Mutations in a nanobody designed against RelE

The target is the bacterial addiction module toxin RelE.

Target sequence: MNHKADPPRRYRIHPSNRYERDIGKLKKSGANLQKLEWVIDALVAGKVLPDRYKDHELRGILKGIRECHIAPDWLLMYRKDNQKLILLLVRTGSHRDVLGIE

Starting nanobody, numbered sequentially rather than by an antibody scheme: QLQLQESGPGLVKPSETLSLTCTVSGGSVSDDDYIWGWIRQPPGKGLEWIGHILGGESTYYNPSLENRVTISVDTSKNQFSLKLSSVTAADTAVYYCARVRLPFGRREYLDVRGQGTLVTVSS

Predicted complex (target, then binder):
């Protein structure tokens, strides 16, 4: 008996307004957005990210939101809504910018 | 400057729906830099997160509360709300609304929290 895999999940991308502002900042700084786009494409296809991306779910009140490392000081914060099949892009950028630490 | 204020009945009968509203002043409930959430502290227990709303429509609820929770936003009034259905005495707690900054790589971080409101479920 063949074990049938579920069909690949494909998510629609939904960038937040803050994510779009974050992208604008990265473009002005000259960041290589292809690294980010590769990760987003993998997430859209429902793939599990390789360990080097340190993808993990946040805790407590932030549970349901995930974070991964595009590069050592470049984070992507996102949510996969499995009911609506939406990939919500929440924030991206450096550790310092996202934490809001003065 | 940013202020969160809980409002709603302090006494709810068993099996009814607990309904609270959080009024946001000095900021906008539509601000995508934050999620907006509800937390409670039952007597003699620690804080328990209830759920949050992101982007005005993407909700995540504590599985321990299952399908009893609804969190929604009213942008015209700059408010967000909690409804908890089918309450029992176990739902008696101090309820807080909160704004949570979206930090990378950090554990839960409450940016601003209301003063809290006691809701008693009367047997």
């Amino acid at each position: 008996m063949n074990h049938k895999a579920d069909p690949p999940r494909r998510y629609r991308i939904h960038p937040s307004n803050r994510y779009e502002r974050d992208i604008g900042k990265l473009k002005k700084s000259g960041a290589n957005l292809q690294k980010l786009e590769w990760v987003i494409d993998a997430l859209v296809a429902g793939k599990v990210l390789p360990d080097r991306y340190k993808d993990h779910e946040l805790r407590g009140i932030l549970k349901g939101i995930r974070e991964c490392h595009i590069a050592p000081d470049w984070l992507l914060m996102y949510r996969k809504d499995n009911q609506k099949l939406i990939l919500l892009l929440v924030r991206t950028g450096s550790h310092r910018d996202v934490l809001g630490i003065e | 400057q940013l202020q969160l204020q809980e409002s709603g009945p302090g006494l709810v009968k068993p099996s009814e729906t607990l309904s609270l509203t959080c009024t946001v002043s000095g900021g906008s409930v539509s601000d995508d830099d934050y999620i907006w959430g509800w937390i409670r502290q039952p007597p003699g227990k620690g804080l328990e997160w209830i759920g949050h709303i992101l982007g005005g429509e993407s909700t995540y609820y504590n599985p321990s509360l299952e399908n009893r929770v609804t969190i929604s936003v009213d942008t015209s009034k700059n408010q967000f709300s909690l409804k908890l259905s089918s309450v029992t005495a176990a739902d008696t707690a101090v309820y807080y609304c909160a704004r949570v900054r979206l930090p990378f790589g950090r554990r839960e971080y409450l940016d601003v929290r209301g003063q809290g409101t006691l809701v008693t479920v009367s047997s």

All structures and binding outcomes here are computed predictions, not measurements.

The first mutant changes the nanobody's tyrosine 60 to arginine, in CDR2, where the ring rests against RelE's Lys63 and Gly64. For binding to the target, the mutation is predicted to be harmful. No reliable complex emerges, though a positive charge plausibly sits poorly beside that lysine. The starting design remains the running best.

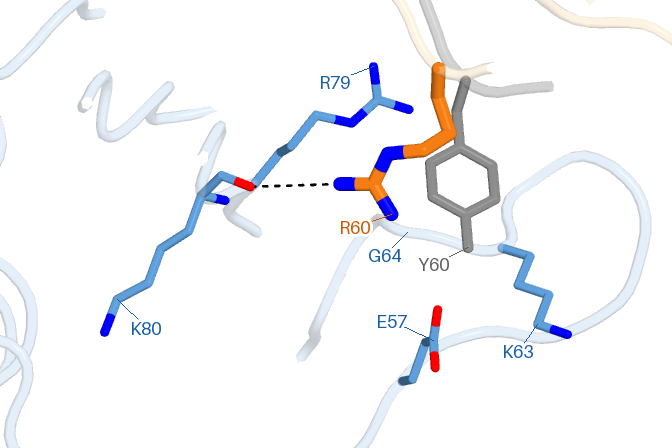
Tyrosine 60 to arginine near RelE's Lys63 and Gly64, with the old side chain gray, the new one orange and target residues blue. Each close-up shows one of several predicted models, with close polar atoms joined by dashes; only those that persist from model to model count as bonds in the text.

The next mutant combines aspartate 33 to threonine and glycine 37 to alanine in CDR1 with leucine 54 to glutamate in CDR2. Asp33 forms salt bridges with RelE's Arg18 and Arg21, Gly37 has no consistent contact, and Leu54 lies against RelE's Arg79 and Leu88. Basically, the combination pushes predicted binding sharply downward. The nanobody cannot be placed with confidence. Lost salt bridges and a charge beside a target leucine could both contribute.

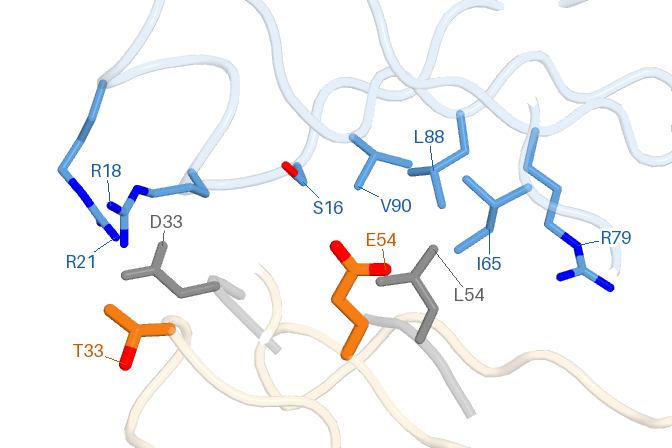
Leucine 54 to glutamate and aspartate 33 to threonine, with RelE's Arg18, Arg21, Arg79 and Leu88.

Glycine 55 to phenylalanine alters a CDR2 position with no stable target contact. This variant is predicted to bind the target better. The ring settles against RelE's Ser16, Leu88 and Val90, probably covering a hydrophobic strand surface that glycine leaves open. Phe55 joins the running best.

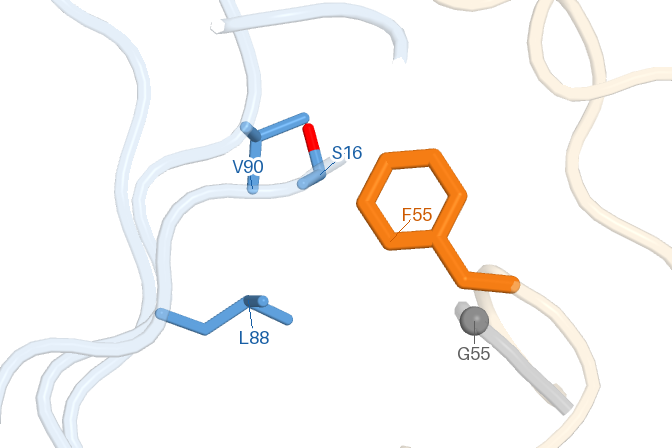
Glycine 55 to phenylalanine, with RelE's Ser16, Leu88 and Val90.

In CDR3, phenylalanine 104 to isoleucine comes with glycine 105 to isoleucine. Phe104 contacts RelE's Leu75, Met77, Thr92, Gly93 and Val98, while the Gly105 backbone hydrogen-bonds to RelE's Glu67. For modelled binding, the pair is harmful and is dropped. Ile104 meets RelE's Leu62 instead, and Ile105 only grazes the target's Leu99 and Gly100. Adjacent beta-branched residues may keep the loop from taking its earlier shape.

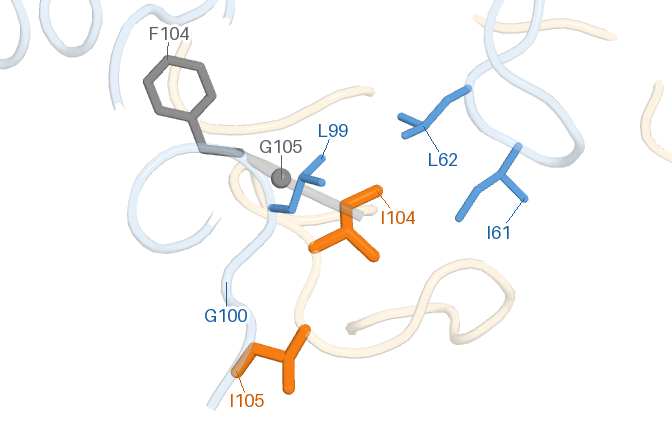
Phenylalanine 104 and glycine 105 to isoleucine near RelE's Leu62, Leu99 and Gly100, with the old binder overlaid on the new pose.

Another mutant takes histidine 52 to tryptophan and threonine 59 to aspartate in CDR2, and tyrosine 109 to histidine in CDR3. His52 nestles among RelE's Ile61, Leu62, Ile65 and Arg79, hydrogen-bonding to the Ile61 backbone and to Arg79. Thr59 just brushes that arginine, and Tyr109 has no regular partner. These mutations push computed binding downward and are not kept. Trp52 retains the bond to Ile61 but not to Arg79, and His109 skims Ile61. The Asp59 backbone bonds to Arg79 as that of the nanobody's Ser58 lets go, but its charge lies near RelE's Asp81. Repulsion and the rearranged hydrogen bonds are both possible causes.

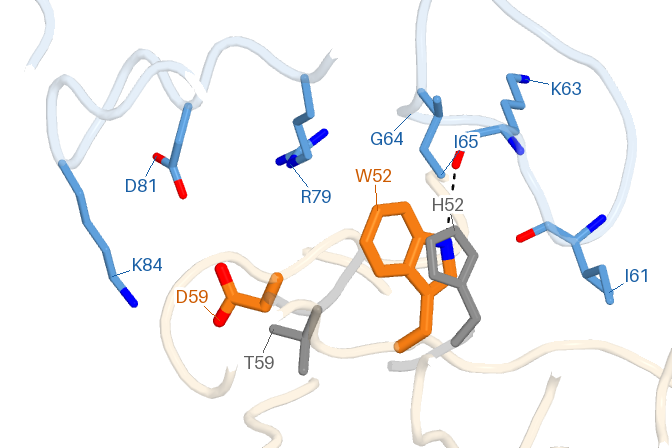
Histidine 52 to tryptophan and threonine 59 to aspartate, with RelE's Ile61, Arg79 and Asp81.

Phenylalanine 104 to tyrosine is paired with glutamate 108 to tyrosine in CDR3. Phe104 occupies the patch around RelE's Leu75 and Met77, and Glu108 has no lasting contact at this stage. The variant is expected to bind worse and is set aside. Tyr104 leaves the patch for RelE's Asp97, and Tyr108 finds no partner. A hydroxyl at 104 may be costly to bury in such nonpolar surroundings.

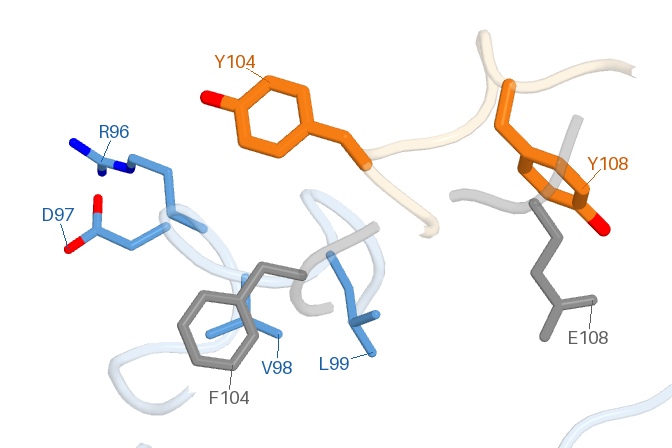
Phenylalanine 104 and glutamate 108 to tyrosine near RelE's Asp97 and Val98, with the old binder overlaid on the new pose.

Proline 103 to tyrosine accompanies phenylalanine 104 to leucine. Pro103 touches RelE's Leu62 and Met77, beside Phe104 on its patch. For binding to the target, the pair is predicted to be beneficial. Tyr103 leans on RelE's Val98, and Leu104 on its Leu75, Arg91, Thr92 and Gly93. The nanobody's Leu102 gains contact with Met77 and a backbone hydrogen bond to Arg91. The loop seems to seat better, even though its Arg101 approaches RelE's like-charged Arg18. Both mutations enter the running best.

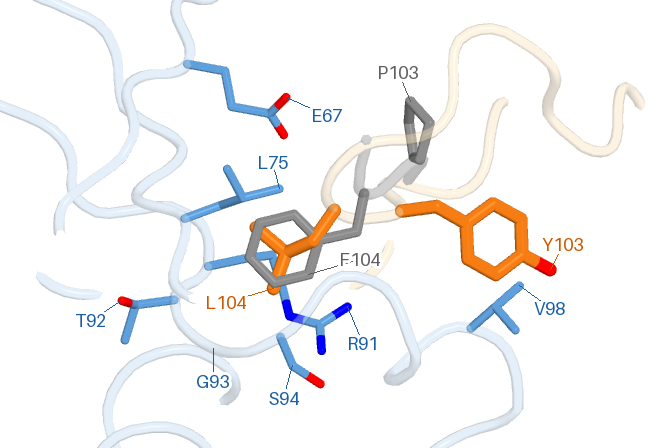
Proline 103 to tyrosine and phenylalanine 104 to leucine, with RelE's Leu75, Arg91 and Val98.

Next come histidine 52 to tyrosine and glycine 105 to arginine. His52 hydrogen-bonds to RelE's Ile61 and Arg79, and Gly105 to its Glu67. Basically, predicted binding goes nowhere, and the running best stands. Tyr52 bonds to the backbone of RelE's Lys63 and touches its Ile65, while Arg105 hardly reaches its Leu99. New CDR2 contacts with the target's Arg79, Asp81 and Ile86 may offset those lost.

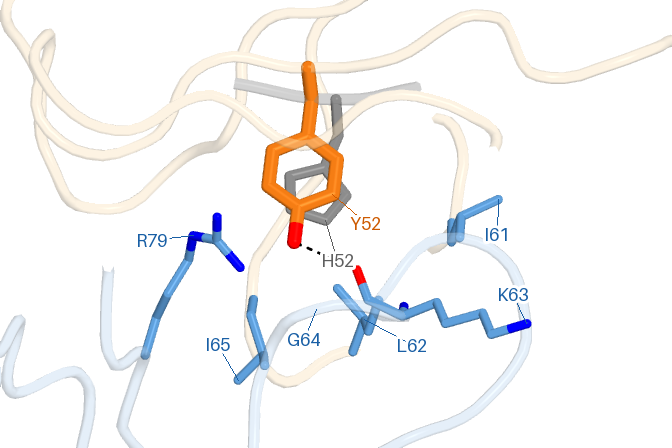
Histidine 52 to tyrosine, with RelE's Ile61, Lys63, Ile65 and Arg79.

Aspartate 32 to alanine shortens a CDR1 residue that sits against RelE's Ser16 and Asn17 and hydrogen-bonds to the Asn17 backbone. This variant binds far worse in the prediction and is rejected. Ala32 has no dependable contact, and the nanobody's Ser58 and Leu102 lose packing too. The aspartate probably anchors CDR1 at the start of a target helix, where backbone NH groups suit a carboxylate.

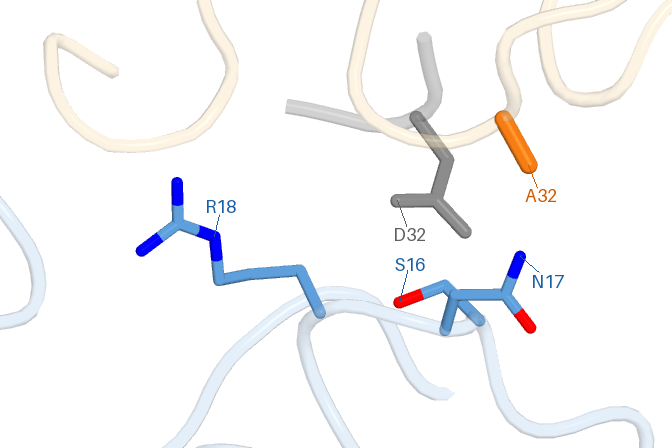
Aspartate 32 to alanine, with RelE's Ser16, Asn17 and Arg18.

Leucine 54 to tyrosine enlarges the CDR2 side chain facing RelE's Arg79 and Leu88. For computed binding, this is very harmful, so leucine stays. Tyr54 keeps both partners, adds RelE's Ile65 and hydrogen-bonds to its Lys63 backbone. However, the nanobody's Ile35 and His52 come away from RelE's Leu62, and framework Trp49 from its Gly60. The ring appears to wedge its neighbors off that target loop.

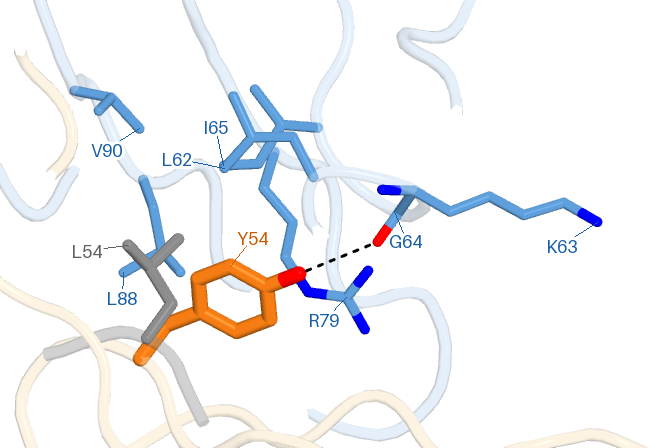
Leucine 54 to tyrosine, with RelE's Lys63, Ile65, Arg79 and Leu88.

Aspartate 33 to phenylalanine is tried with glutamate 57 to glycine. Asp33 pairs with RelE's Arg18 and Arg21, while Glu57 in CDR2 hydrogen-bonds to the target's His14 and, through its own backbone, Lys84. Together they push modelled binding steeply downward and are discarded. No trustworthy pose is available to inspect, but the salt bridges, which phenylalanine cannot form, are a likely loss.

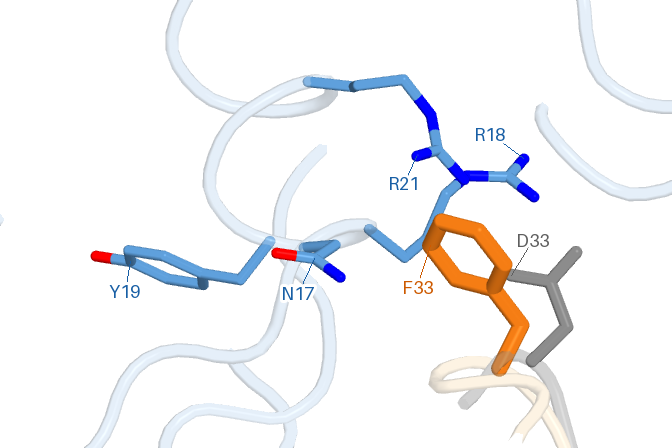
Aspartate 33 to phenylalanine near RelE's Arg18 and Arg21, with the variant overlaid on the earlier design's pose.

Arginine 107 to glutamate reverses a CDR3 charge lying close to RelE's Arg59. The variant is predicted to bind about as well, and the running best is unchanged. Glu107 contacts RelE's Leu58 and Arg59, forming a salt bridge with the arginine and a hydrogen bond to its backbone. These favorable-looking contacts do not explain the lack of gain.

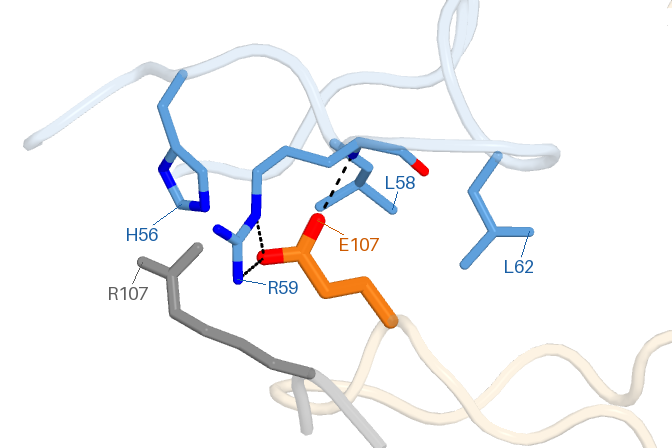
Arginine 107 to glutamate, with RelE's Leu58 and Arg59.

A triple mutant takes glutamate 57 to glycine, tyrosine 103 to threonine and arginine 107 to proline. Glu57 bonds to RelE's His14 and Lys84, Tyr103 touches its Val98, and Arg107 sits near its Arg59. For predicted binding, the set is beneficial and becomes the running best. Gly57 only skims Lys84, Thr103 keeps Val98, and Pro107 has no persistent contact. The nanobody's Phe55 gains RelE's Pro15, while Leu54 loses RelE's Leu88. Relief of charge repulsion and a freer fit for Phe55 may both help, though no mutation is isolated. Gly57 is evidently tolerable here, which points to Phe33 as the earlier problem.

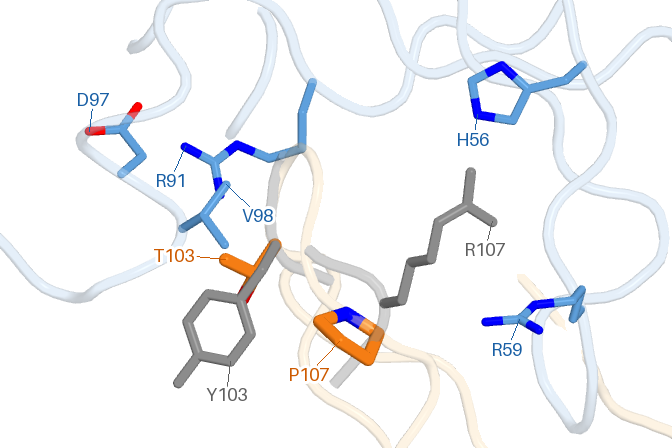
Tyrosine 103 to threonine and arginine 107 to proline, with RelE's Arg59 and Val98.

Aspartate 33 to tyrosine is combined with tyrosine 60 to histidine and glutamate 108 to glutamine. Asp33 holds RelE's Arg18 and Arg21, Tyr60 covers its Lys63 and Gly64, and Glu108 now lies against its Arg59 and Leu62. Basically, the trio pushes expected binding far downward and is not retained. The pose shifts, none of the new residues keeps a stable contact, and the nanobody's Trp49, His52 and Ser58 lose packing. Missing salt bridges are again a plausible contributor.

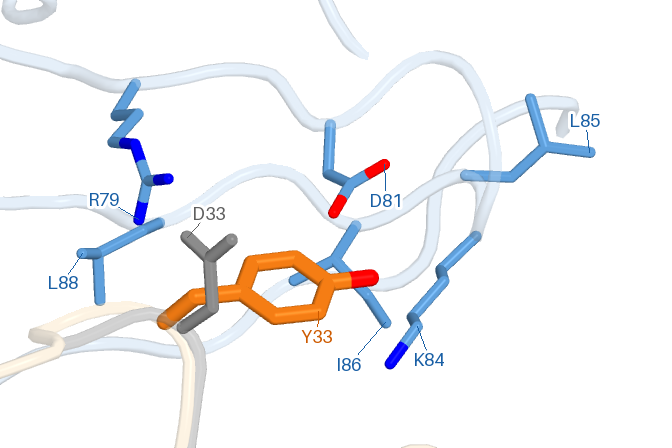
Aspartate 33 to tyrosine, with RelE's Arg79, Asp81 and Leu88 and the old binder overlaid on the new pose.

Another mutant changes aspartate 33 to glycine, phenylalanine 55 to threonine and tyrosine 60 to valine. Asp33 and Tyr60 have the partners just described, and Phe55 spans RelE's His14, Pro15, Ser16, Leu88 and Val90. This variant is computed to bind much worse. All three smaller residues scarcely reach the target, and the nanobody's His52 and Ser58 each lose a hydrogen bond to RelE's Arg79. Trimming several anchors at once probably loosens the interface.

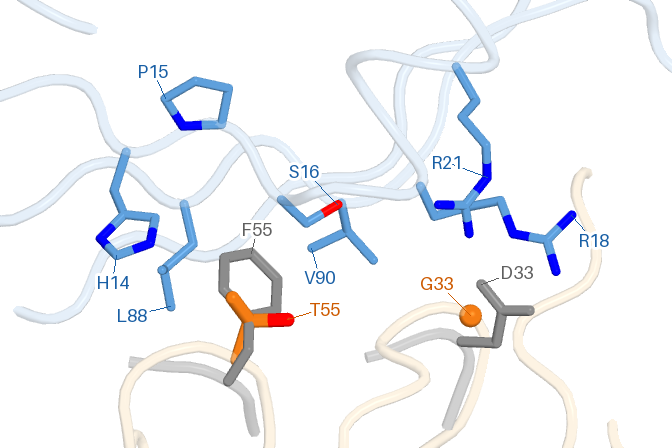
Phenylalanine 55 to threonine and aspartate 33 to glycine, with RelE's Arg18, Arg21, Leu88 and Val90.

On the same running best, isoleucine 35 to leucine in CDR1 comes with leucine 104 to proline. Ile35 touches RelE's Ile61 and Leu62, and Leu104 its Leu75, Met77 and Arg91 through Gly93. For modelled binding, the pair is inconsequential and is not adopted. Leu35 keeps only Leu62, Pro104 meets RelE's Leu75, Arg91 and Val98, and the nanobody's Leu54 picks up RelE's Ile65. One set of largely nonpolar contacts seems to replace another.

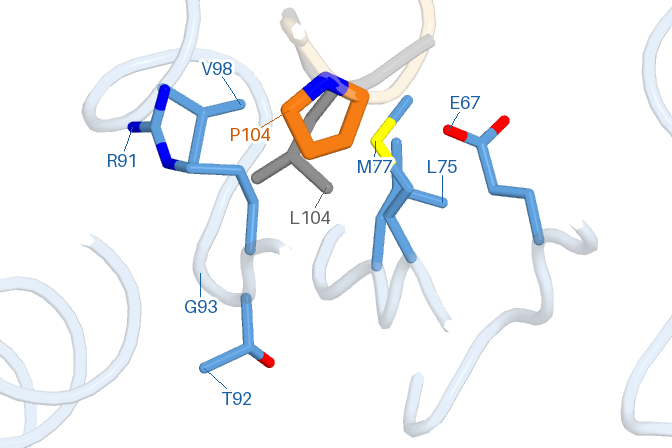
Leucine 104 to proline, with RelE's Leu75, Met77, Arg91 and Val98.

The best design overall carries glycine 55 to phenylalanine, glutamate 57 to glycine, proline 103 to threonine, phenylalanine 104 to leucine and arginine 107 to proline. It is predicted to bind far better than the start, with a confidently modelled interface.

Its sequence: QLQLQESGPGLVKPSETLSLTCTVSGGSVSDDDYIWGWIRQPPGKGLEWIGHILFGGSTYYNPSLENRVTISVDTSKNQFSLKLSSVTAADTAVYYCARVRLTLGRPEYLDVRGQGTLVTVSS

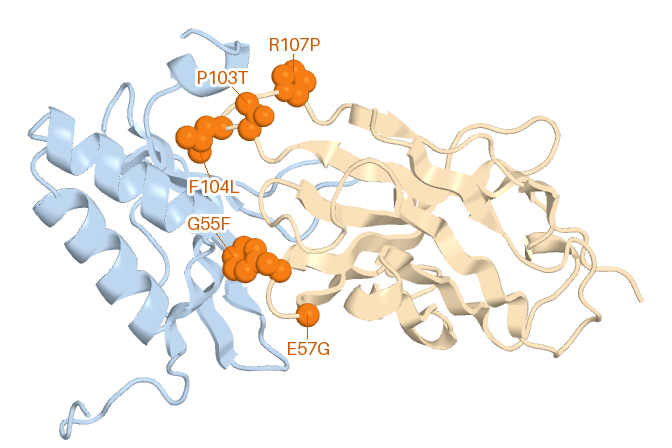
The whole final complex, with RelE pale blue, the nanobody pale orange and side chains that differ from the start as orange spheres.

Against RelE, the predictions favor aspartates at nanobody positions 32 and 33, one for the target's Asn17 backbone and one for its Arg18 and Arg21. The case for Asp32 rests on a single mutation. Every mutant lacking Asp33 fares far worse, although each carries other changes.

In CDR2, they favor phenylalanine at 55 over RelE's Leu88 and Val90, and a moderately sized hydrophobic residue, leucine, at 54. The nanobody's Trp49, His52 and Tyr60 line the target's loop from Gly60 to Ile65, while His52 and Ser58 hydrogen-bond to RelE's Arg79. In CDR3, they favor a nonpolar residue at 104, leucine or possibly proline, that stays on the patch around RelE's Leu75. The best design also has backbone hydrogen bonds from Leu102 and Gly105 to the target's Arg91 and Glu67.

The predictions argue against removing those CDR1 aspartates, replacing Tyr60 or placing tyrosine at 54. Less certainly, since the evidence comes from combined mutations, they disfavor isoleucine or tyrosine at 104 and an acid beside RelE's Asp81. Extra contacts at one residue are not enough to raise predicted binding, especially when its neighbors lose theirs.